Biochemist: A glutamine sits between glutamates on a helix of our target, a putative pterin-4-alpha-carbinolamine dehydratase from the Terrabacteria group. The binder is an antibody Fv, numbered sequentially along each chain.

The target sequence: MAELLNDEEISDALTKLPTWQREGDSITRTAELASFGQAMEAVNRVAELAESVNHHPDIDIRWRNVTFRLSTHSAGGLTAKDVSLAEQIDETIDNL

The starting Fv: VH: EVTLKESGPALVKPTQTLTLTCTFSGFSLSTSGFGGGWIRQPPGKALEWLANISRKDKKRYNPSLKNRLTISKDTSKNQVVLTMTNMDPVDTATYYCARRIHFGFDVWGQGTMVTVSS VL: DIQMTQSPSSLSASVGDRVTITCLASEDIYLVLAWYQQKPGKAPKLLIYAADKLESGVPSRFSGSGSGTDYTLTISSLQPEDFATYYCQQSRFSLSTFGGGTKVEIK

Predicted structure:
């Protein structure tokens, strides 16, 4: 389905996603929300988004810090799906 | 009922700076989950997106116009403001403000016609 | 910049017809697509978001479909109030681009 991004493509995508960083075969963002309630709101809104595009992050919740990790396991690395979902997560967080 | 209303000058001379204000009623700009934006439409032509501002003040601009545009908001007045510098007759259009959600615009103002001429 | 090519630019149809409007993106937009209806002298109205999600209060005769670069708005049975201009809009990286519009006219 989705084609793996090479290192240059990933680097270029991340210049447009300054809140995300590469960790091997994945990209991550940790968002600090104003409260635990807002952290849960972030998780729920991102879950709805993930379902609509059928692509899902790993989510780690530590009080009001939420870490989103994106990778395309079926491709064995990063694809444009990961980049696109990161874009959409960013706007979702920006409106919280 | 949520309504948006654009206000600003109907006539601007070339090279002048346009400032448009969008006032939200029935909805607070501090509401979680929503942002604001501006879109214009020249007479008889397609819609053209100008700018967005998120609840947390993250701003995005049409790349072809970004050096001429500034978007801001004043949550205490429930307003979103667009500034566009160095106006030219080709900028003549109806200017709309809109509420942003779902990566689109769910509520629009009625629009305000801005004519740029000598 | 992602370009949206909308087709046809205009069409004529009768009440009851099935109408299909297409938008082609210059690159994959991953379902980040909305459809709007605009009547003369009025602001646009959101019909569909996320490619296929119907906005609250929009009649079920409207539907959206597509993926990748190819997206479609369908009106299953055209009504008199549906004669309008329709626009698609993508929003990758929160940077929006509208299609050129499709005017739907009465035959």
């Amino acid at each position: 389905m989705a084609e793996l991004l090479n290192d240059e493509e990933i680097s270029d995508a991340l210049t447009k996603l300054p809140t995300w960083q590469r960790e091997g075969d994945s990209i991550t963002r940790t968002a600090e929300l104003a409260s635990f309630g807002q952290a849960m709101e972030a998780v729920n809104r991102v879950a709805e988004l993930a379902e609509s595009v059928n692509h899902h992050p790993d989510i780690d919740i530590r009080w009001r810090n939420v870490t989103f990790r994106l990778s395309t396991h079926s491709a064995g690395g990063l694809t444009a799906k990961d980049v696109s979902l990161a874009e959409q997560i960013d706007e979702t967080i920006d409106n919280l | 009922e949520v309504t948006l209303k654009e206000s600003g000058p109907a006539l601007v001379k070339p090279t002048q700076t346009l400032t448009l204000t969008c006032t939200f009623s029935g909805f607070s700009l501090s509401t979680s989950g929503f942002g604001g934006g501006w879109i214009r439409q020249p007479p008889g032509k397609a819609l053209e997106w100008l700018a967005n501002i998120s609840r947390k003040d993250k701003k995005r601009y049409n790349p072809s116009l970004k050096n001429r545009l500034t978007i801001s908001k004043d949550t205490s007045k429930n307003q979103v403001v667009l500034t566009m510098t160095n106006m030219d007759p080709v900028d003549t259009a109806t200017y709309y403000c809109a509420r942003r959600i779902h990566f689109g615009f769910d509520v629009w103002g009625q629009g305000t016609m801005v004519t740029v001429s000598s | 910049d992602i370009q949206m090519t909308q087709s046809p630019s205009s069409l004529s149809a009768s009440v009851g017809d099935r109408v299909t409007i297409t938008c082609l993106a210059s690159e994959d937009i991953y379902l980040v697509l909305a459809w709007y209806q605009q009547k003369p002298g009025k602001a646009p109205k959101l019909l569909i978001y996320a490619a296929d999600k119907l906005e609250s209060g929009v009649p079920s005769r409207f539907s959206g479909s597509g993926s990748g670069t190819d997206y479609t708005l369908t009106i299953s049975s055209l009504q008199p109030e549906d004669f309008a201009t329709y626009y698609c809009q993508q929003s990758r990286f929160s940077l929006s681009t509208f299609g050129g519009g499709t005017k739907v006219e009465i035959k």

Structural biologist: Every structure and binding effect here is predicted by computation rather than measured in a laboratory. Each mutant is made from, and compared with, the best design so far, which I call the reference.

Biochemist: What does light-chain Ser94 to Asp do in CDR-L3?

Structural biologist: It is predicted to diminish binding sharply. The serine hydrogen-bonds to target Glu91, whereas the mutant cannot be placed reliably on the target. Repulsion between two carboxylates is a plausible cause.

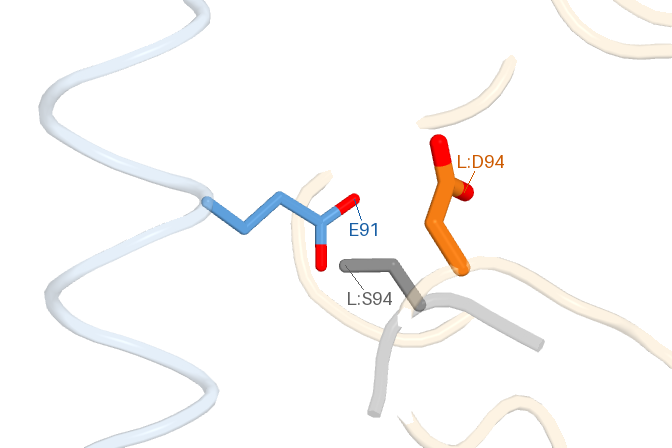
Light-chain Ser94 to Asp beside target Glu91, with the old side chain gray, the new one orange and target residues blue. Here and below, any dashes link polar atoms that lie close in one sampled model; some don't hold up in repeat predictions, and the text doesn't count them.

Biochemist: And heavy-chain Phe34 to His, in CDR-H1?

Structural biologist: This substitution is predicted to diminish binding. Either ring only grazes target Asn95, so local contacts explain little. Elsewhere, heavy-chain Ser32 loses its hydrogen bond to target Glu41.

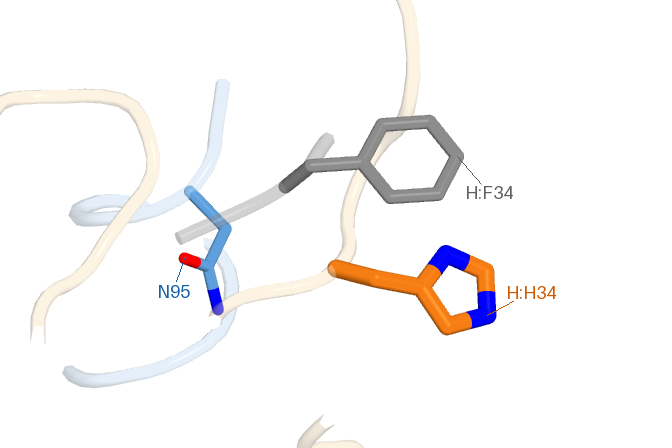
Heavy-chain Phe34 to His beside target Asn95.

Biochemist: What about light-chain Val32 to Asn, in CDR-L1?

Structural biologist: That is predicted to boost binding, and the mutant becomes the reference. Valine rests against target Gln88, while asparagine hydrogen-bonds to both Glu87 and Gln88, suggesting that an amide suits this polar patch. Heavy-chain His102 also gains a hydrogen bond to target Gln88, although heavy-chain Phe103 loses some packing.

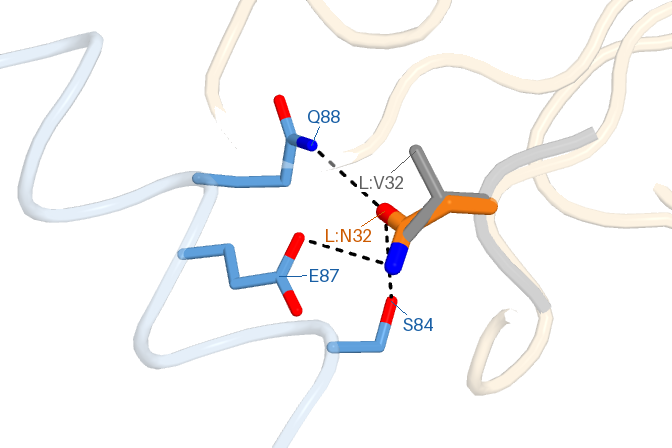
Light-chain Val32 to Asn near target Ser84, Glu87 and Gln88, with the old binder laid onto the new pose.

Biochemist: How does heavy-chain Ser54 to Thr fare in CDR-H2?

Structural biologist: Predicted binding stays about the same, so serine remains. Both hydroxyls hydrogen-bond to the backbone of target Asp94. Threonine adds packing against target Asn95, but heavy-chain Gly33 loses its backbone hydrogen bond there, perhaps cancelling any benefit.

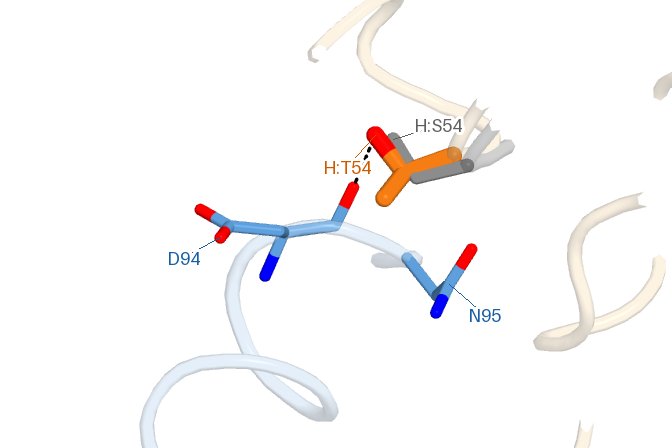
Heavy-chain Ser54 to Thr beside target Asp94 and Asn95.

Biochemist: And light-chain Tyr30 to Phe, in CDR-L1?

Structural biologist: Binding is predicted to hold steady. Phenylalanine loses contact with target Leu5 but keeps the packing against Ala80 and Val83 and the backbone hydrogen bond to Ser84. The hydroxyl seems dispensable, though the reference keeps tyrosine.

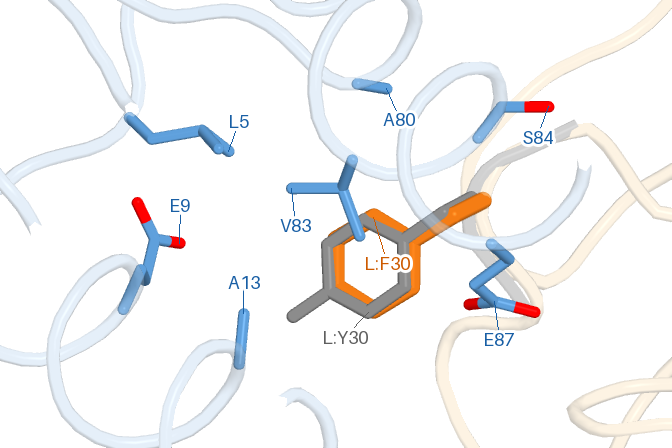
Light-chain Tyr30 to Phe near target Leu5, Ala80, Val83 and Ser84.

Biochemist: What happens with heavy-chain Arg100 to Tyr, in CDR-H3?

Structural biologist: It is predicted to leave binding much the same, and arginine stays. The salt bridge to target Glu91 disappears, and tyrosine finds no lasting partner. New CDR-H2 contacts with target Asn95 and Leu96 may compensate.

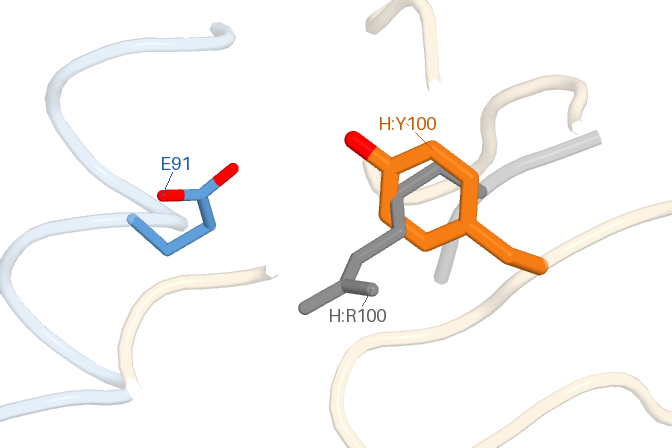
Heavy-chain Arg100 to Tyr beside target Glu91.

Biochemist: What about light-chain Asn32 to Tyr?

Structural biologist: Tyrosine is predicted to diminish binding greatly. It still hydrogen-bonds to target Gln88, but no longer to Glu87, and heavy-chain Gly33 and Arg55 lose contacts with target Asn95. The bulky ring may unsettle how the whole Fv sits.

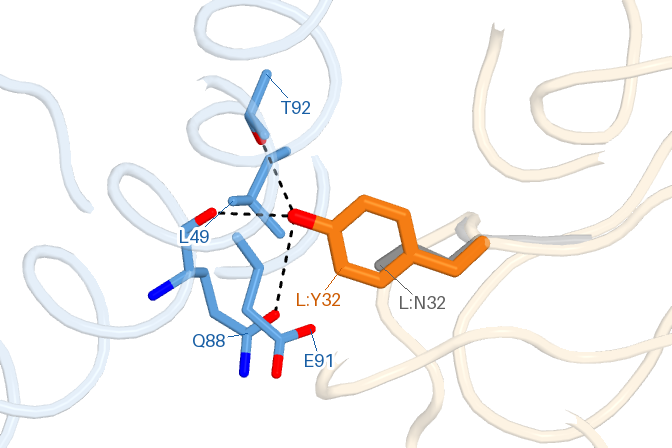
Light-chain Asn32 to Tyr near target Leu49, Gln88, Glu91 and Thr92, with the old binder laid onto the new pose.

Biochemist: And light-chain Asn32 to Glu?

Structural biologist: That is predicted to diminish binding. Glutamate keeps a hydrogen bond to target Gln88 and lies against Ser84, but puts a negative charge beside Glu87, probably turning a hydrogen-bond partner into a source of repulsion.

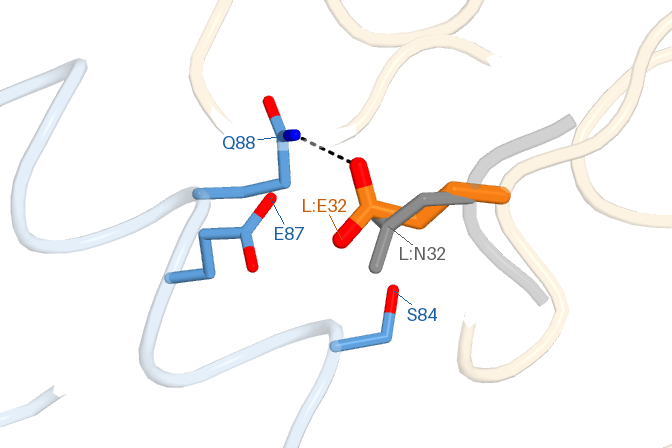
Light-chain Asn32 to Glu near target Ser84, Glu87 and Gln88.

Biochemist: How does heavy-chain Phe34 to Ser fare?

Structural biologist: Little change in binding is predicted, so phenylalanine stays. Serine only brushes target Arg45 and Asn95, much as the ring skims Asn95. A large side chain appears unnecessary, which leaves the histidine result unexplained.

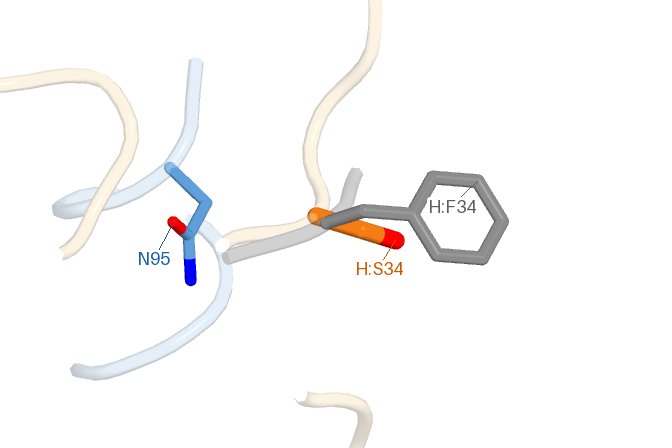
Heavy-chain Phe34 to Ser beside target Asn95.

Biochemist: And heavy-chain Lys56 to Leu, in CDR-H2?

Structural biologist: The mutant is predicted to bind about as well as the reference, which stands. Both residues make a backbone-to-backbone hydrogen bond with target Asp94 and rest against Asp94 and Leu96, so the charge seems to contribute little.

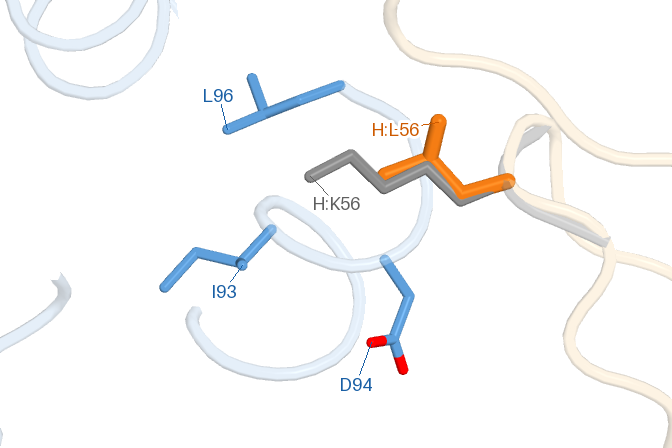
Heavy-chain Lys56 to Leu near target Ile93, Asp94 and Leu96.

Biochemist: What does light-chain Tyr30 to Leu do?

Structural biologist: Leucine is predicted to diminish binding severely. It still touches target Ala80 and Val83, but loses Leu5 and the backbone hydrogen bond to Ser84. Since phenylalanine keeps that bond, an aromatic ring may help position the loop.

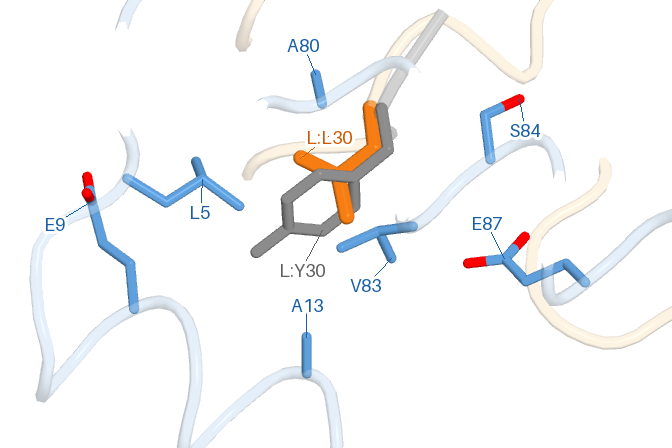
Light-chain Tyr30 to Leu near target Leu5, Ala80, Val83 and Ser84.

Biochemist: And heavy-chain Gly35 to Ser, in CDR-H1?

Structural biologist: Serine is predicted to boost binding, and joins light-chain Asn32 in the reference. Like glycine, it hardly reaches target Asn95, so the effect is probably indirect, perhaps through a less flexible backbone. Light-chain Tyr30 gains contact with target Ala13 and light-chain Ser94 regains its hydrogen bond to target Glu91, while heavy-chain Ser54 lets go of target Asp94.

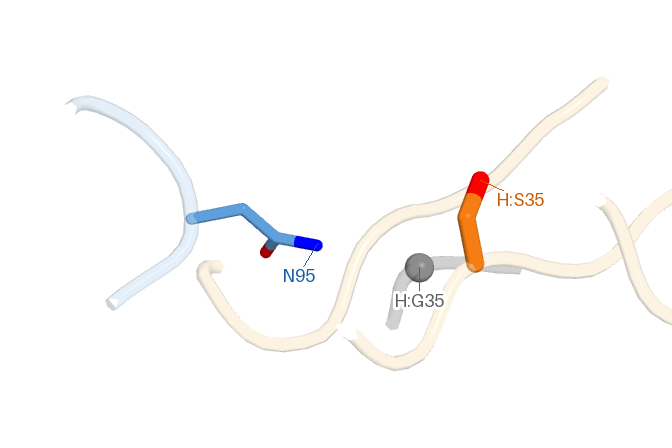
Heavy-chain Gly35 to Ser beside target Asn95.

Biochemist: What about light-chain Asn32 to Thr?

Structural biologist: This is predicted to diminish binding sharply. In the current reference, asparagine hydrogen-bonds to target Gln88, whereas threonine merely skims Ser84 and Glu87. Heavy-chain His102 also loses its hold on target Gln88. Polarity alone seems insufficient without the amide's reach.

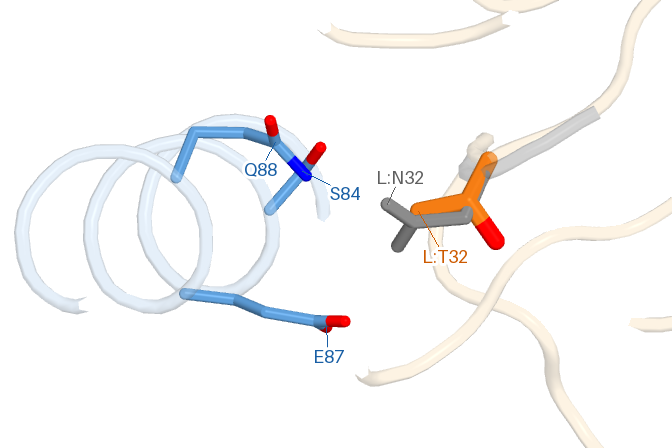
Light-chain Asn32 to Thr near target Ser84, Glu87 and Gln88.

Biochemist: How does light-chain Tyr30 to Val fare?

Structural biologist: Valine is predicted to diminish binding. It lies against target Ala80, Lys81 and Ser84, giving up Ala13, Val83 and the backbone hydrogen bond to Ser84. The Fv shifts, and heavy-chain His102 loses contact with target Leu49 and Gln88, again suggesting that the ring helps seat the binder.

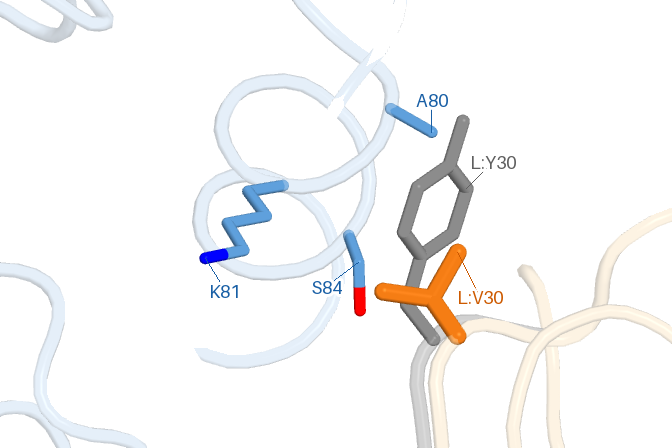
Light-chain Tyr30 to Val near target Ala80, Lys81 and Ser84, with the old binder laid onto the new pose.

Biochemist: And heavy-chain His102 to Asn, in CDR-H3?

Structural biologist: The substitution is predicted to diminish binding. Both residues contact target Leu49 and hydrogen-bond to Gln88, but only histidine also bonds to Thr92. Its ring probably spans the two polar partners better.

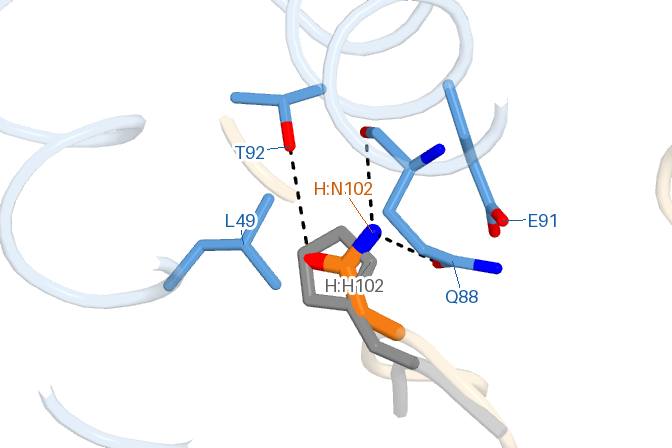
Heavy-chain His102 to Asn near target Leu49, Gln88, Glu91 and Thr92.

Biochemist: What happens with heavy-chain Gly33 to Glu, in CDR-H1?

Structural biologist: Predicted binding is essentially unchanged, and glycine stays. Glutamate trades backbone hydrogen bonds with target Asn95 for a salt bridge to target Arg45, while approaching the like charge of Glu48. Gains and costs may balance.

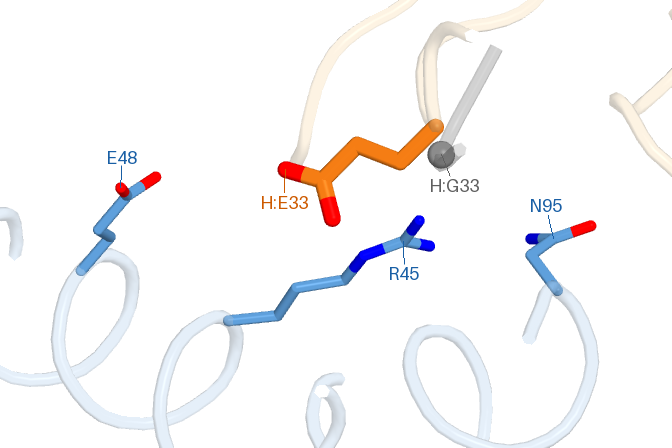
Heavy-chain Gly33 to Glu near target Arg45, Glu48 and Asn95.

Biochemist: Which design comes out best overall?

Structural biologist: The one carrying light-chain Val32 to Asn and heavy-chain Gly35 to Ser. Together they are predicted to boost binding greatly over the start, and the interface is modelled with confidence.

Its sequence: VH: EVTLKESGPALVKPTQTLTLTCTFSGFSLSTSGFSGGWIRQPPGKALEWLANISRKDKKRYNPSLKNRLTISKDTSKNQVVLTMTNMDPVDTATYYCARRIHFGFDVWGQGTMVTVSS VL: DIQMTQSPSSLSASVGDRVTITCLASEDIYLNLAWYQQKPGKAPKLLIYAADKLESGVPSRFSGSGSGTDYTLTISSLQPEDFATYYCQQSRFSLSTFGGGTKVEIK

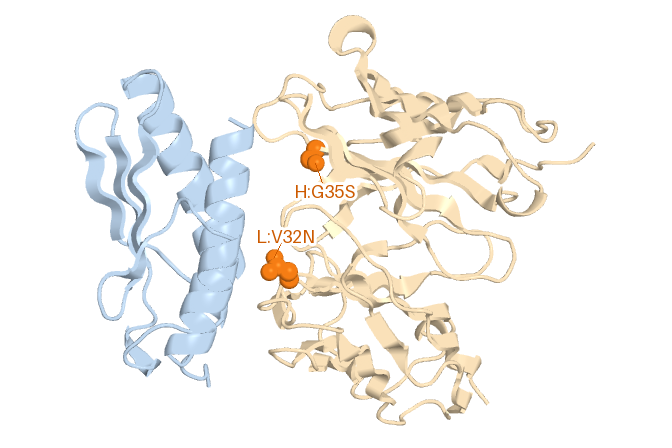
The whole final complex, with the target pale blue, the binder pale orange and side chains that differ from the start as orange spheres.

Biochemist: So what does this target want from a binder?

Structural biologist: The predictions favor well-fitted hydrogen-bonding partners around target Gln88: asparagine at light-chain 32 and histidine at heavy-chain 102. They also favor an aromatic ring at light-chain 30 against target Ala80 and Val83, serine at light-chain 94 facing target Glu91, and serine over glycine at heavy-chain 35. Light-chain Arg92 and Phe93 engage target Glu87, though no mutant tests them. Heavy-chain 33, 54, 56 and 100 each tolerate the one alternative tried.

The predictions disfavor acidic side chains beside target Glu87 and Glu91, tyrosine or beta-branched residues at light-chain 32, leucine or valine at light-chain 30 and, for unclear reasons, histidine at heavy-chain 34.